The target is CheY from Bacteroidota, a member of the response regulator family that relays signals in bacterial chemotaxis. The site spans helices and neighbouring loops, where leucines, valines and phenylalanines lie among glutamates.

Target sequence: MKSKHLLIVDDEPAILKLLQFILSKDYTVTLKNNGLEAVLWLEEGNKPDLIILDINMPYFNGQEFFKSLKVSGLFQEIPVIILTGHTDIDQLKADLQFPVAAIIPKPFNPSILQNAVKSFARSRSEIF

Starting nanobody: QVQLQESGGGLVQAGGSLRLSCAKSGRNFSFKYMGWFRQAPGKEREFVAAINLDSGGANYADSVKGRFTILRDKGMNTAYLQMNSLEPEDTAVYYCAANRLLGGSNERSGFWGQGTQVTVSS

Folding the sequences together gives this model.
Amino acid sequence: MKSKHLLIVDDEPAILKLLQFILSKDYTVTLKNNGLEAVLWLEEGNKPDLIILDINMPYFNGQEFFKSLKVSGLFQEIPVIILTGHTDIDQLKADLQFPVAAIIPKPFNPSILQNAVKSFARSRSEIF
Amino acid sequence: QVQLQESGGGLVQAGGSLRLSCAKSGRNFSFKYMGWFRQAPGKEREFVAAINLDSGGANYADSVKGRFTILRDKGMNTAYLQMNSLEPEDTAVYYCAANRLLGGSNERSGFWGQGTQVTVSS
Repeated sequence: MKSKHLLIVDDEPAILKLLQFILSKDYTVTLKNNGLEAVLWLEEGNKPDLIILDINMPYFNGQEFFKSLKVSGLFQEIPVIILTGHTDIDQLKADLQFPVAAIIPKPFNPSILQNAVKSFARSRSEIF
Repeated sequence: QVQLQESGGGLVQAGGSLRLSCAKSGRNFSFKYMGWFRQAPGKEREFVAAINLDSGGANYADSVKGRFTILRDKGMNTAYLQMNSLEPEDTAVYYCAANRLLGGSNERSGFWGQGTQVTVSS
């Protein structure tokens, strides 16, 4: 028996600390405070069951990163939950051009985030 | 093959400055992001700074904000780390890293350098 593995990418230390606090009881959690390290971690052969991604990192284009995941043969099946600051959610969905598991605006309700993670971190086979 | 090569490390007194550089060698390959990590003896490797080579946007670890500056050289896929007000706690092997985002399963998009020693004496 092995807990599901989450990759969390967000450049705000307070968000990473909060997410670690609320998720580490039920999940193995890897935190990356920068997109460069997140890509390197994936390229080293790590494959999480779910990714939580801040789309609004000023140094790192989160939309390009999301799209690169979805065209990758190794990572395209990993569900992605997007955290976003005050953006037009409908426009963001149109710009992404690929299915996203959920989009959660910041500030977020921890229970809503936990429920989204629970829904999408399950085995893929449970949906059939 | 693509390789990253760090330079500029060495011994410096506390309060001093060093400038690290990271240069690409090998085949023609354009990175989107470059950055610096460091590892002190007995500790895990930690993030120091990263820069978007297209936009120039940068991010820093809290422990180095205000003292370190990451810089880029447009078109050369080169990053620099200007380190000011160095403290003995900054002593570590500094690694350059770079990537161009994820690609297909058969192509690496991310690379590490071999590291350069920085030693800050009191």

Residues are numbered sequentially along each chain, not by an antibody scheme, and every swap is in the binder. All structures and effects on binding here are computed, and none is measured.

The first trial is L101F/G110P, in CDR3. Leu101 rests against the target's Phe60, Glu64 and Phe65, while Gly110 grazes its Leu40 and Glu43. The pair comes out far behind the starting design in the prediction. The model cannot place it reliably, so the contacts offer no explanation, and either swap could be responsible.

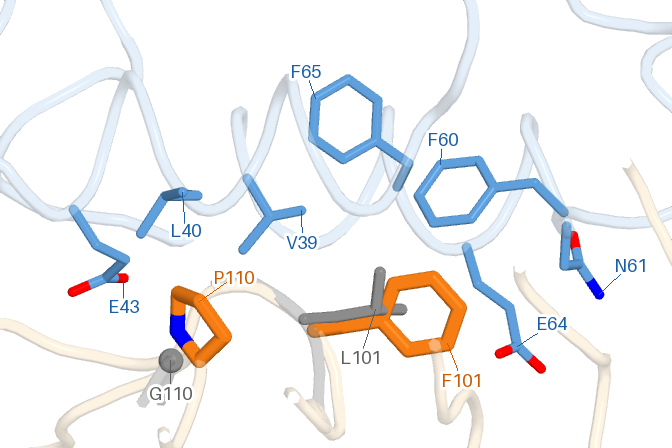
L101F/G110P near the target's Glu43, Phe60 and Phe65, with old side chains gray, new ones orange and target residues blue. Dashes in these pictures mark polar contacts in a single prediction; the text counts only contacts that most of the models share.

Next comes L101F alone, replacing the same leucine beside the target's Phe60, Glu64 and Phe65. By the model, it is less likely to bind than the start. The ring keeps those neighbours and adds the target's Val39, but the binder's Asn59 loses touch with the target's Tyr59. Extra bulk may shift the binder's seating. The steeper drop in the first trial probably involved the proline.

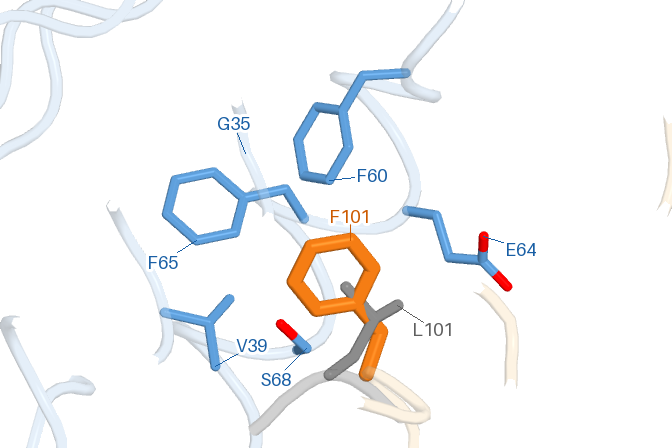
L101F with the target's Val39, Phe60, Glu64 and Phe65.

L102F/G110S changes a leucine lying among the target's Val39, Glu43, Ser68, Leu69 and Phe75, along with the glycine that brushes Leu40 and Glu43. It comes out ahead in the prediction and becomes the best design so far. Phe102 gives up the target's Glu43 and reaches Leu42 and Ser72, while Ser110 settles against Glu43. A ring plausibly fills this mostly hydrophobic pocket better, though the swaps share the credit.

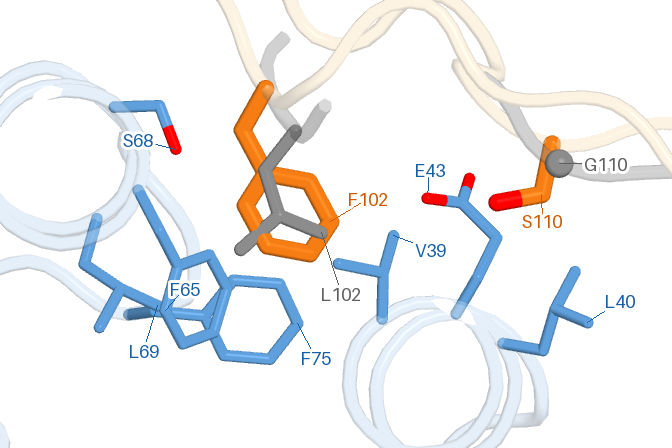
L102F/G110S among the target's Val39, Glu43, Leu69 and Phe75.

On that background comes G104A/S109P. Gly104 only skims the target's Val71, and Ser109 makes hydrogen bonds to its Glu43, including through the backbone. The model rates this variant more likely to bind, and both swaps are carried forward. Ala104 remains at the fringe, while Pro109 trades the hydrogen bonds for close contact with the target's Val39 and Glu43. Both swaps restrict backbone motion and may steady CDR3, but their effects cannot be separated.

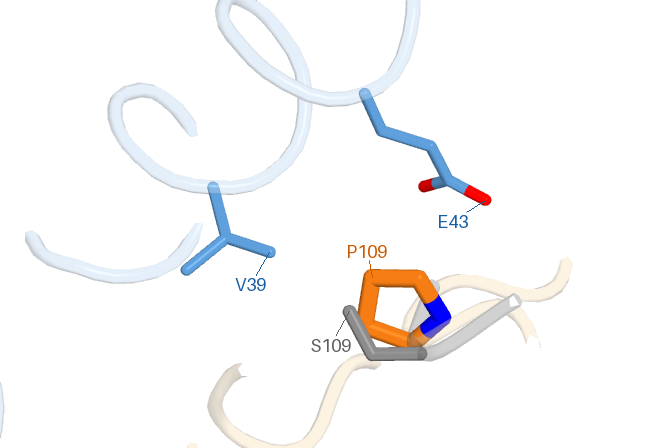
S109P beside the target's Val39 and Glu43.

G35F/A50S alters CDR1 and CDR2. The binder's Gly35 lightly touches the target's Leu36, and Ala50 sits against its Asn34 and Leu36. In the prediction the pair falls far behind the best design so far. No dependable complex emerges. There may be no room for a ring where glycine was, though a polar serine beside leucine could also contribute.

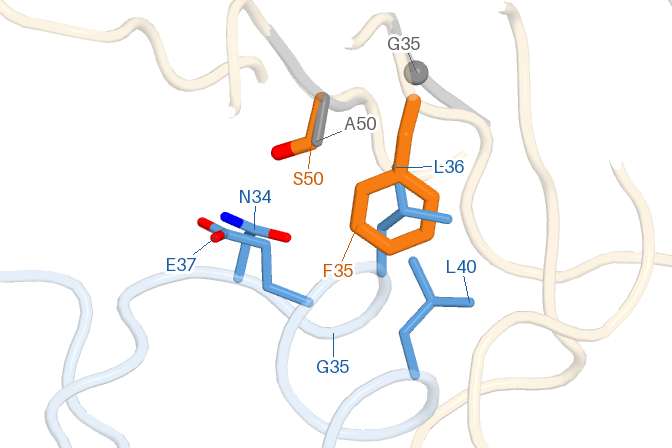
G35F/A50S, laid onto the earlier design's pose, near the target's Asn34, Leu36 and Glu37.

A97S/L101P returns to CDR3, where Ala97 grazes the target's Leu36 and Leu40, and Leu101 now lies against its Glu64, Phe65 and Ser68. This version is much less likely to bind, by the model. Its placement is too uncertain to read contacts from. Proline shortens the side chain and constrains the backbone, a plausible cost, but it is not tested apart from the serine.

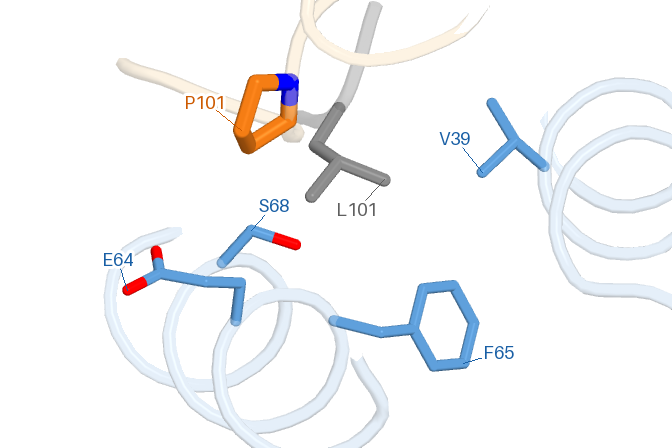
L101P with the target's Val39, Glu64, Phe65 and Ser68.

Y33E replaces a CDR1 tyrosine that leans on the target's Gly35, Leu36 and Phe60. The prediction puts it far behind. Glutamate keeps Gly35 and Leu36 and hydrogen-bonds to the latter's backbone, but loses Phe60. The binder's Ser55 and Asn99 also lose hydrogen bonds to the target's backbone. An acid seems a poor substitute for a ring on this hydrophobic patch.

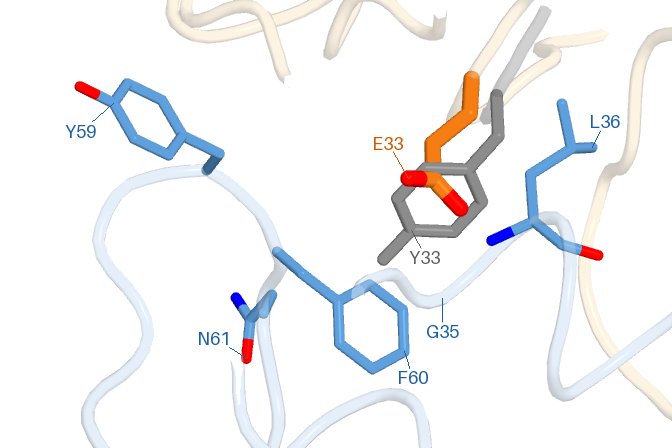
Y33E beside the target's Gly35, Leu36 and Phe60.

G35I puts a branched side chain on the binder's glycine at the edge of the target's Leu36. By the model, binding becomes less likely. Ile35 does meet Leu36, but the binder's Phe37 loses both Leu36 and Glu37. The added bulk probably displaces a useful neighbour, which would also fit the earlier result with phenylalanine here.

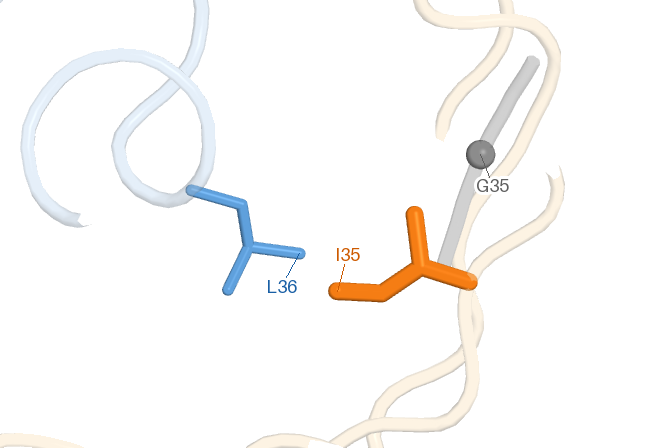
G35I next to the target's Leu36.

Y33I/L101D changes both the tyrosine on the target's Gly35, Leu36 and Phe60 and the leucine on its Glu64, Phe65 and Ser68. The combination comes out far behind in the prediction, and the model finds no trustworthy binding arrangement. Losing the ring and bringing an acid near the target's Glu64 are both plausible causes.

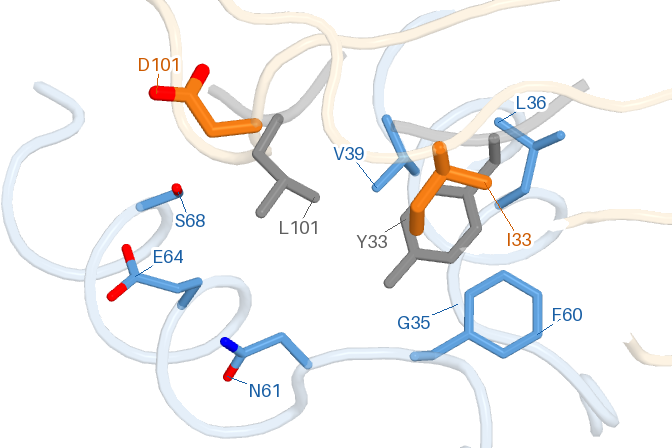
Y33I/L101D near the target's Leu36, Phe60 and Glu64.

In N99R/R100S, the outgoing Asn99 touches the target's Leu36 and Val39 and hydrogen-bonds to the backbone of Leu36, while Arg100 just brushes Val39. The model judges the variant far less likely to bind. With its position unresolved, the cause is a guess: a long, charged arginine may not fit against these hydrophobic residues, or the loop may depend on Arg100.

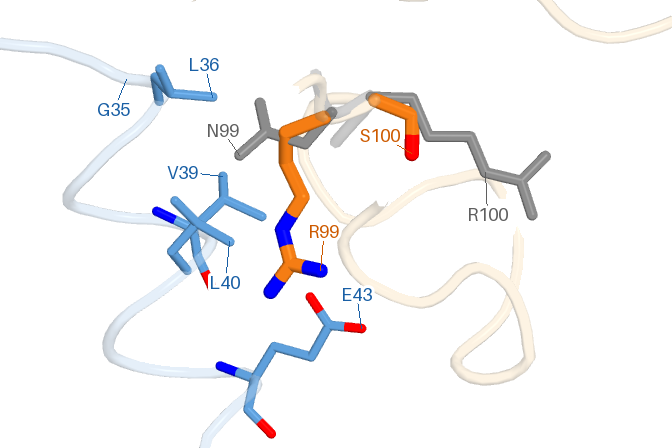
N99R/R100S, laid onto the earlier design's pose, near the target's Leu36 and Val39.

K32R keeps the positive charge of a CDR1 lysine that forms a salt bridge with the target's Glu64. It lands far behind in the prediction. Arginine only grazes Glu64, and the binder's Ser55 loses its hydrogen bond to the backbone of the target's Pro58. Charge alone is apparently not enough, and the bridge may depend on lysine's slimmer tip.

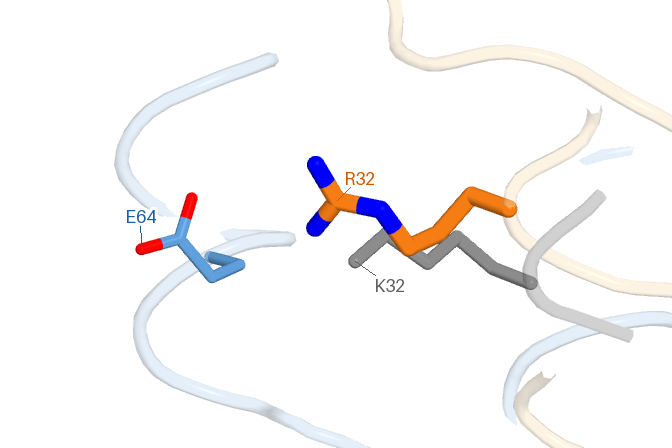
K32R with the target's Glu64.

F102Y/S110R changes the ring nestled among the target's Val39, Leu42, Ser68, Leu69 and Phe75, plus the serine now hydrogen-bonded to its Glu43. This pair is much less likely to bind, by the model, which cannot settle on a placement. A hydroxyl may be costly to bury in the pocket, or arginine may be too large for serine's spot despite its complementary charge.

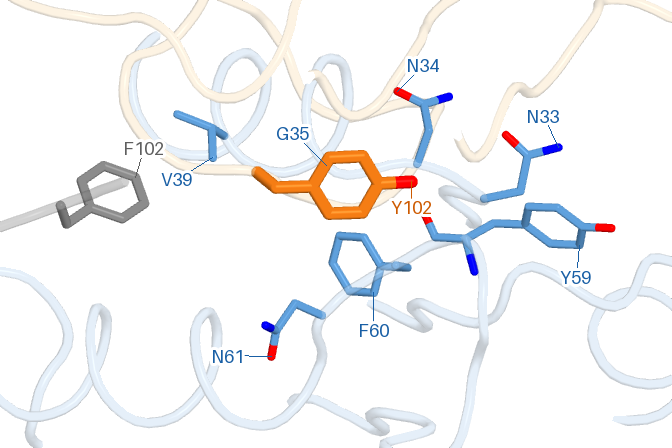
F102Y, laid onto the earlier design's pose, with the target's Val39, Tyr59 and Phe60.

N99I replaces the asparagine that touches the target's Leu36 and Val39 and hydrogen-bonds to the Leu36 backbone. The swap comes out ahead in the prediction and joins the best design so far. Ile99 keeps only the side-by-side contact with Leu36, and the binder's Phe102 gains the target's Phe65, while some contacts elsewhere disappear. A compact hydrophobic side chain seems worth more here than the hydrogen bond.

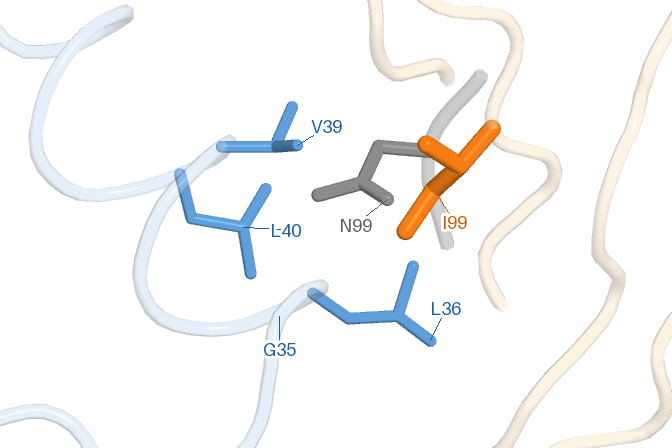
N99I near the target's Leu36, Val39 and Leu40.

S110L swaps out the serine that hydrogen-bonds to the target's Glu43. The model finds binding far less likely. Leucine makes no lasting contact with the target, and the salt bridge between the binder's Arg45 and the target's Glu44 goes too. This position appears to suit a small hydrogen-bonding side chain, consistent with the earlier pairs containing proline or arginine here.

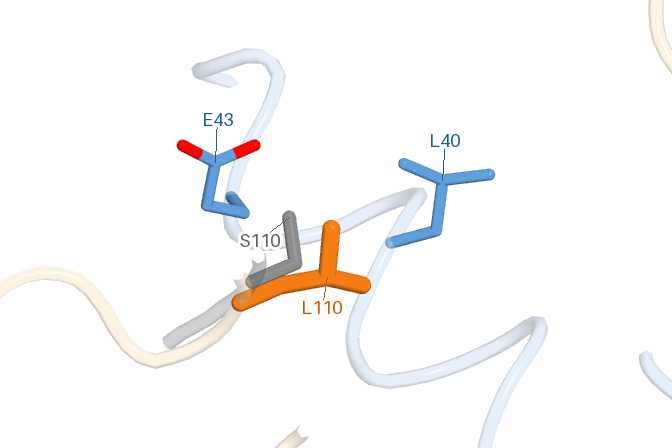
S110L near the target's Leu40 and Glu43.

S30N changes a CDR1 serine with no stable target contact. The prediction leaves it about level with the best design so far, and serine stays. Asparagine is just as detached, so the exchange probably has little to act on.

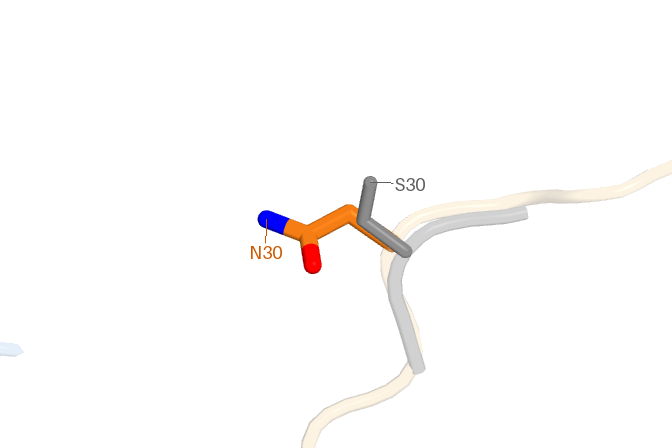
S30N, with no target residue close enough to be drawn.

P109K replaces the proline resting on the target's Val39 and Glu43. It comes out behind in the prediction. Lys109 touches Glu43 and restores a backbone hydrogen bond to it, but forms no salt bridge and loses Val39. Proline's hydrophobic contact and rigidity may matter more than that bond.

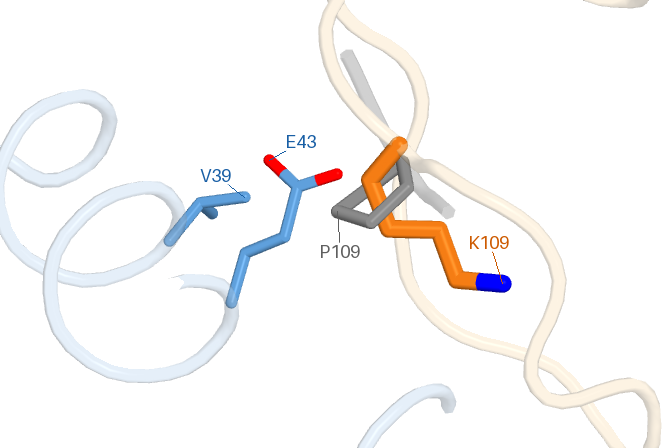
P109K beside the target's Val39 and Glu43.

F102Q puts an amide in place of the ring surrounded by the target's Val39, Leu42, Phe65, Ser68, Leu69 and Phe75. By the model, it is far less likely to bind. Glutamine makes a backbone hydrogen bond with Ser68 and still touches Phe75, but lets go of the rest. Filling this pocket with nonpolar surface looks central to the interface.

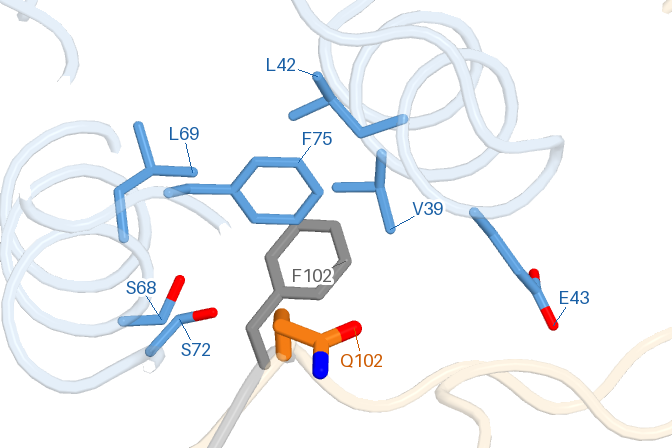
F102Q among the target's Val39, Leu42, Ser68, Leu69 and Phe75.

N59F changes the binder's Asn59, a CDR2 residue lying against the target's Tyr59. The prediction places it ahead, and it is kept. Phe59 holds on to that tyrosine and also reaches the target's Leu36 and Phe60. The ring probably covers a hydrophobic patch that asparagine was too small and polar to use.

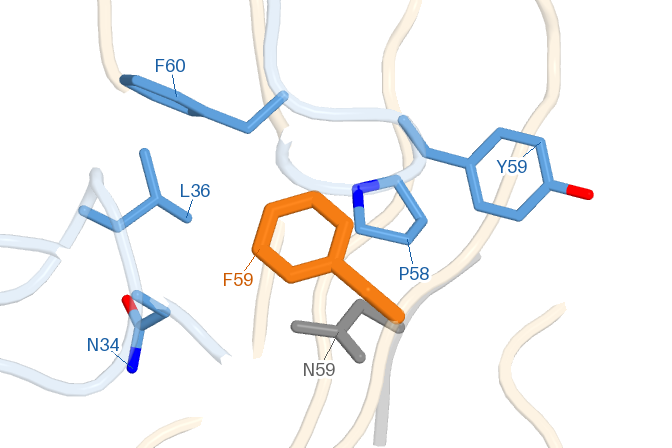
N59F with the target's Leu36, Tyr59 and Phe60.

The overall best design carries N59F/N99I/L102F/G104A/S109P/G110S. It comes out far ahead of the start in the prediction, and its interface is modelled with confidence.

Final nanobody: QVQLQESGGGLVQAGGSLRLSCAKSGRNFSFKYMGWFRQAPGKEREFVAAINLDSGGAFYADSVKGRFTILRDKGMNTAYLQMNSLEPEDTAVYYCAAIRLFGASNERPSFWGQGTQVTVSS

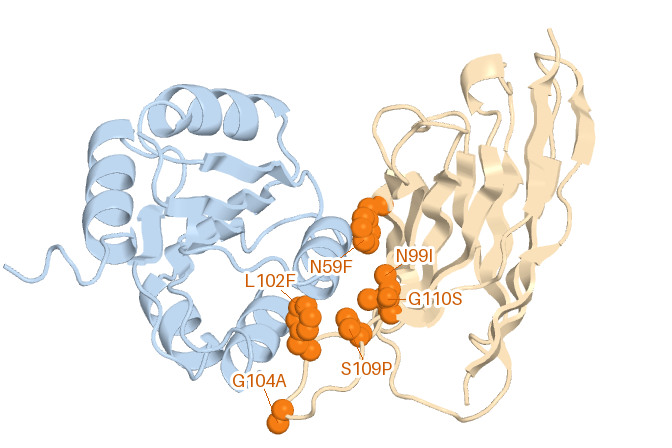
The whole final complex, with the target pale blue, the binder pale orange and side chains that differ from the start as orange spheres.

Against this target, the predictions favor hydrophobic side chains of the right size on two patches. The target's Leu36, Tyr59 and Phe60 are covered by the binder's aromatic Tyr33 and Phe59, with Ile99 also against Leu36. The pocket formed by the target's Val39, Leu42, Phe65, Leu69 and Phe75 takes the binder's Phe102, with leucine preferred to a ring next door at 101. The binder's Pro109 adds contact with Val39, and its framework residues Phe37 and Trp112 rest on the target's Leu40.

Around those patches, the predictions favor specific polar partners: lysine at binder position 32 for the target's Glu64, and serine at 110 for its Glu43. They argue against bulk at binder positions 35, 101 and 110, an acid at 33 and a polar amide at 102. Nor do they reward positive charge simply because a glutamate is near, or a new hydrogen bond that comes at the cost of hydrophobic contact.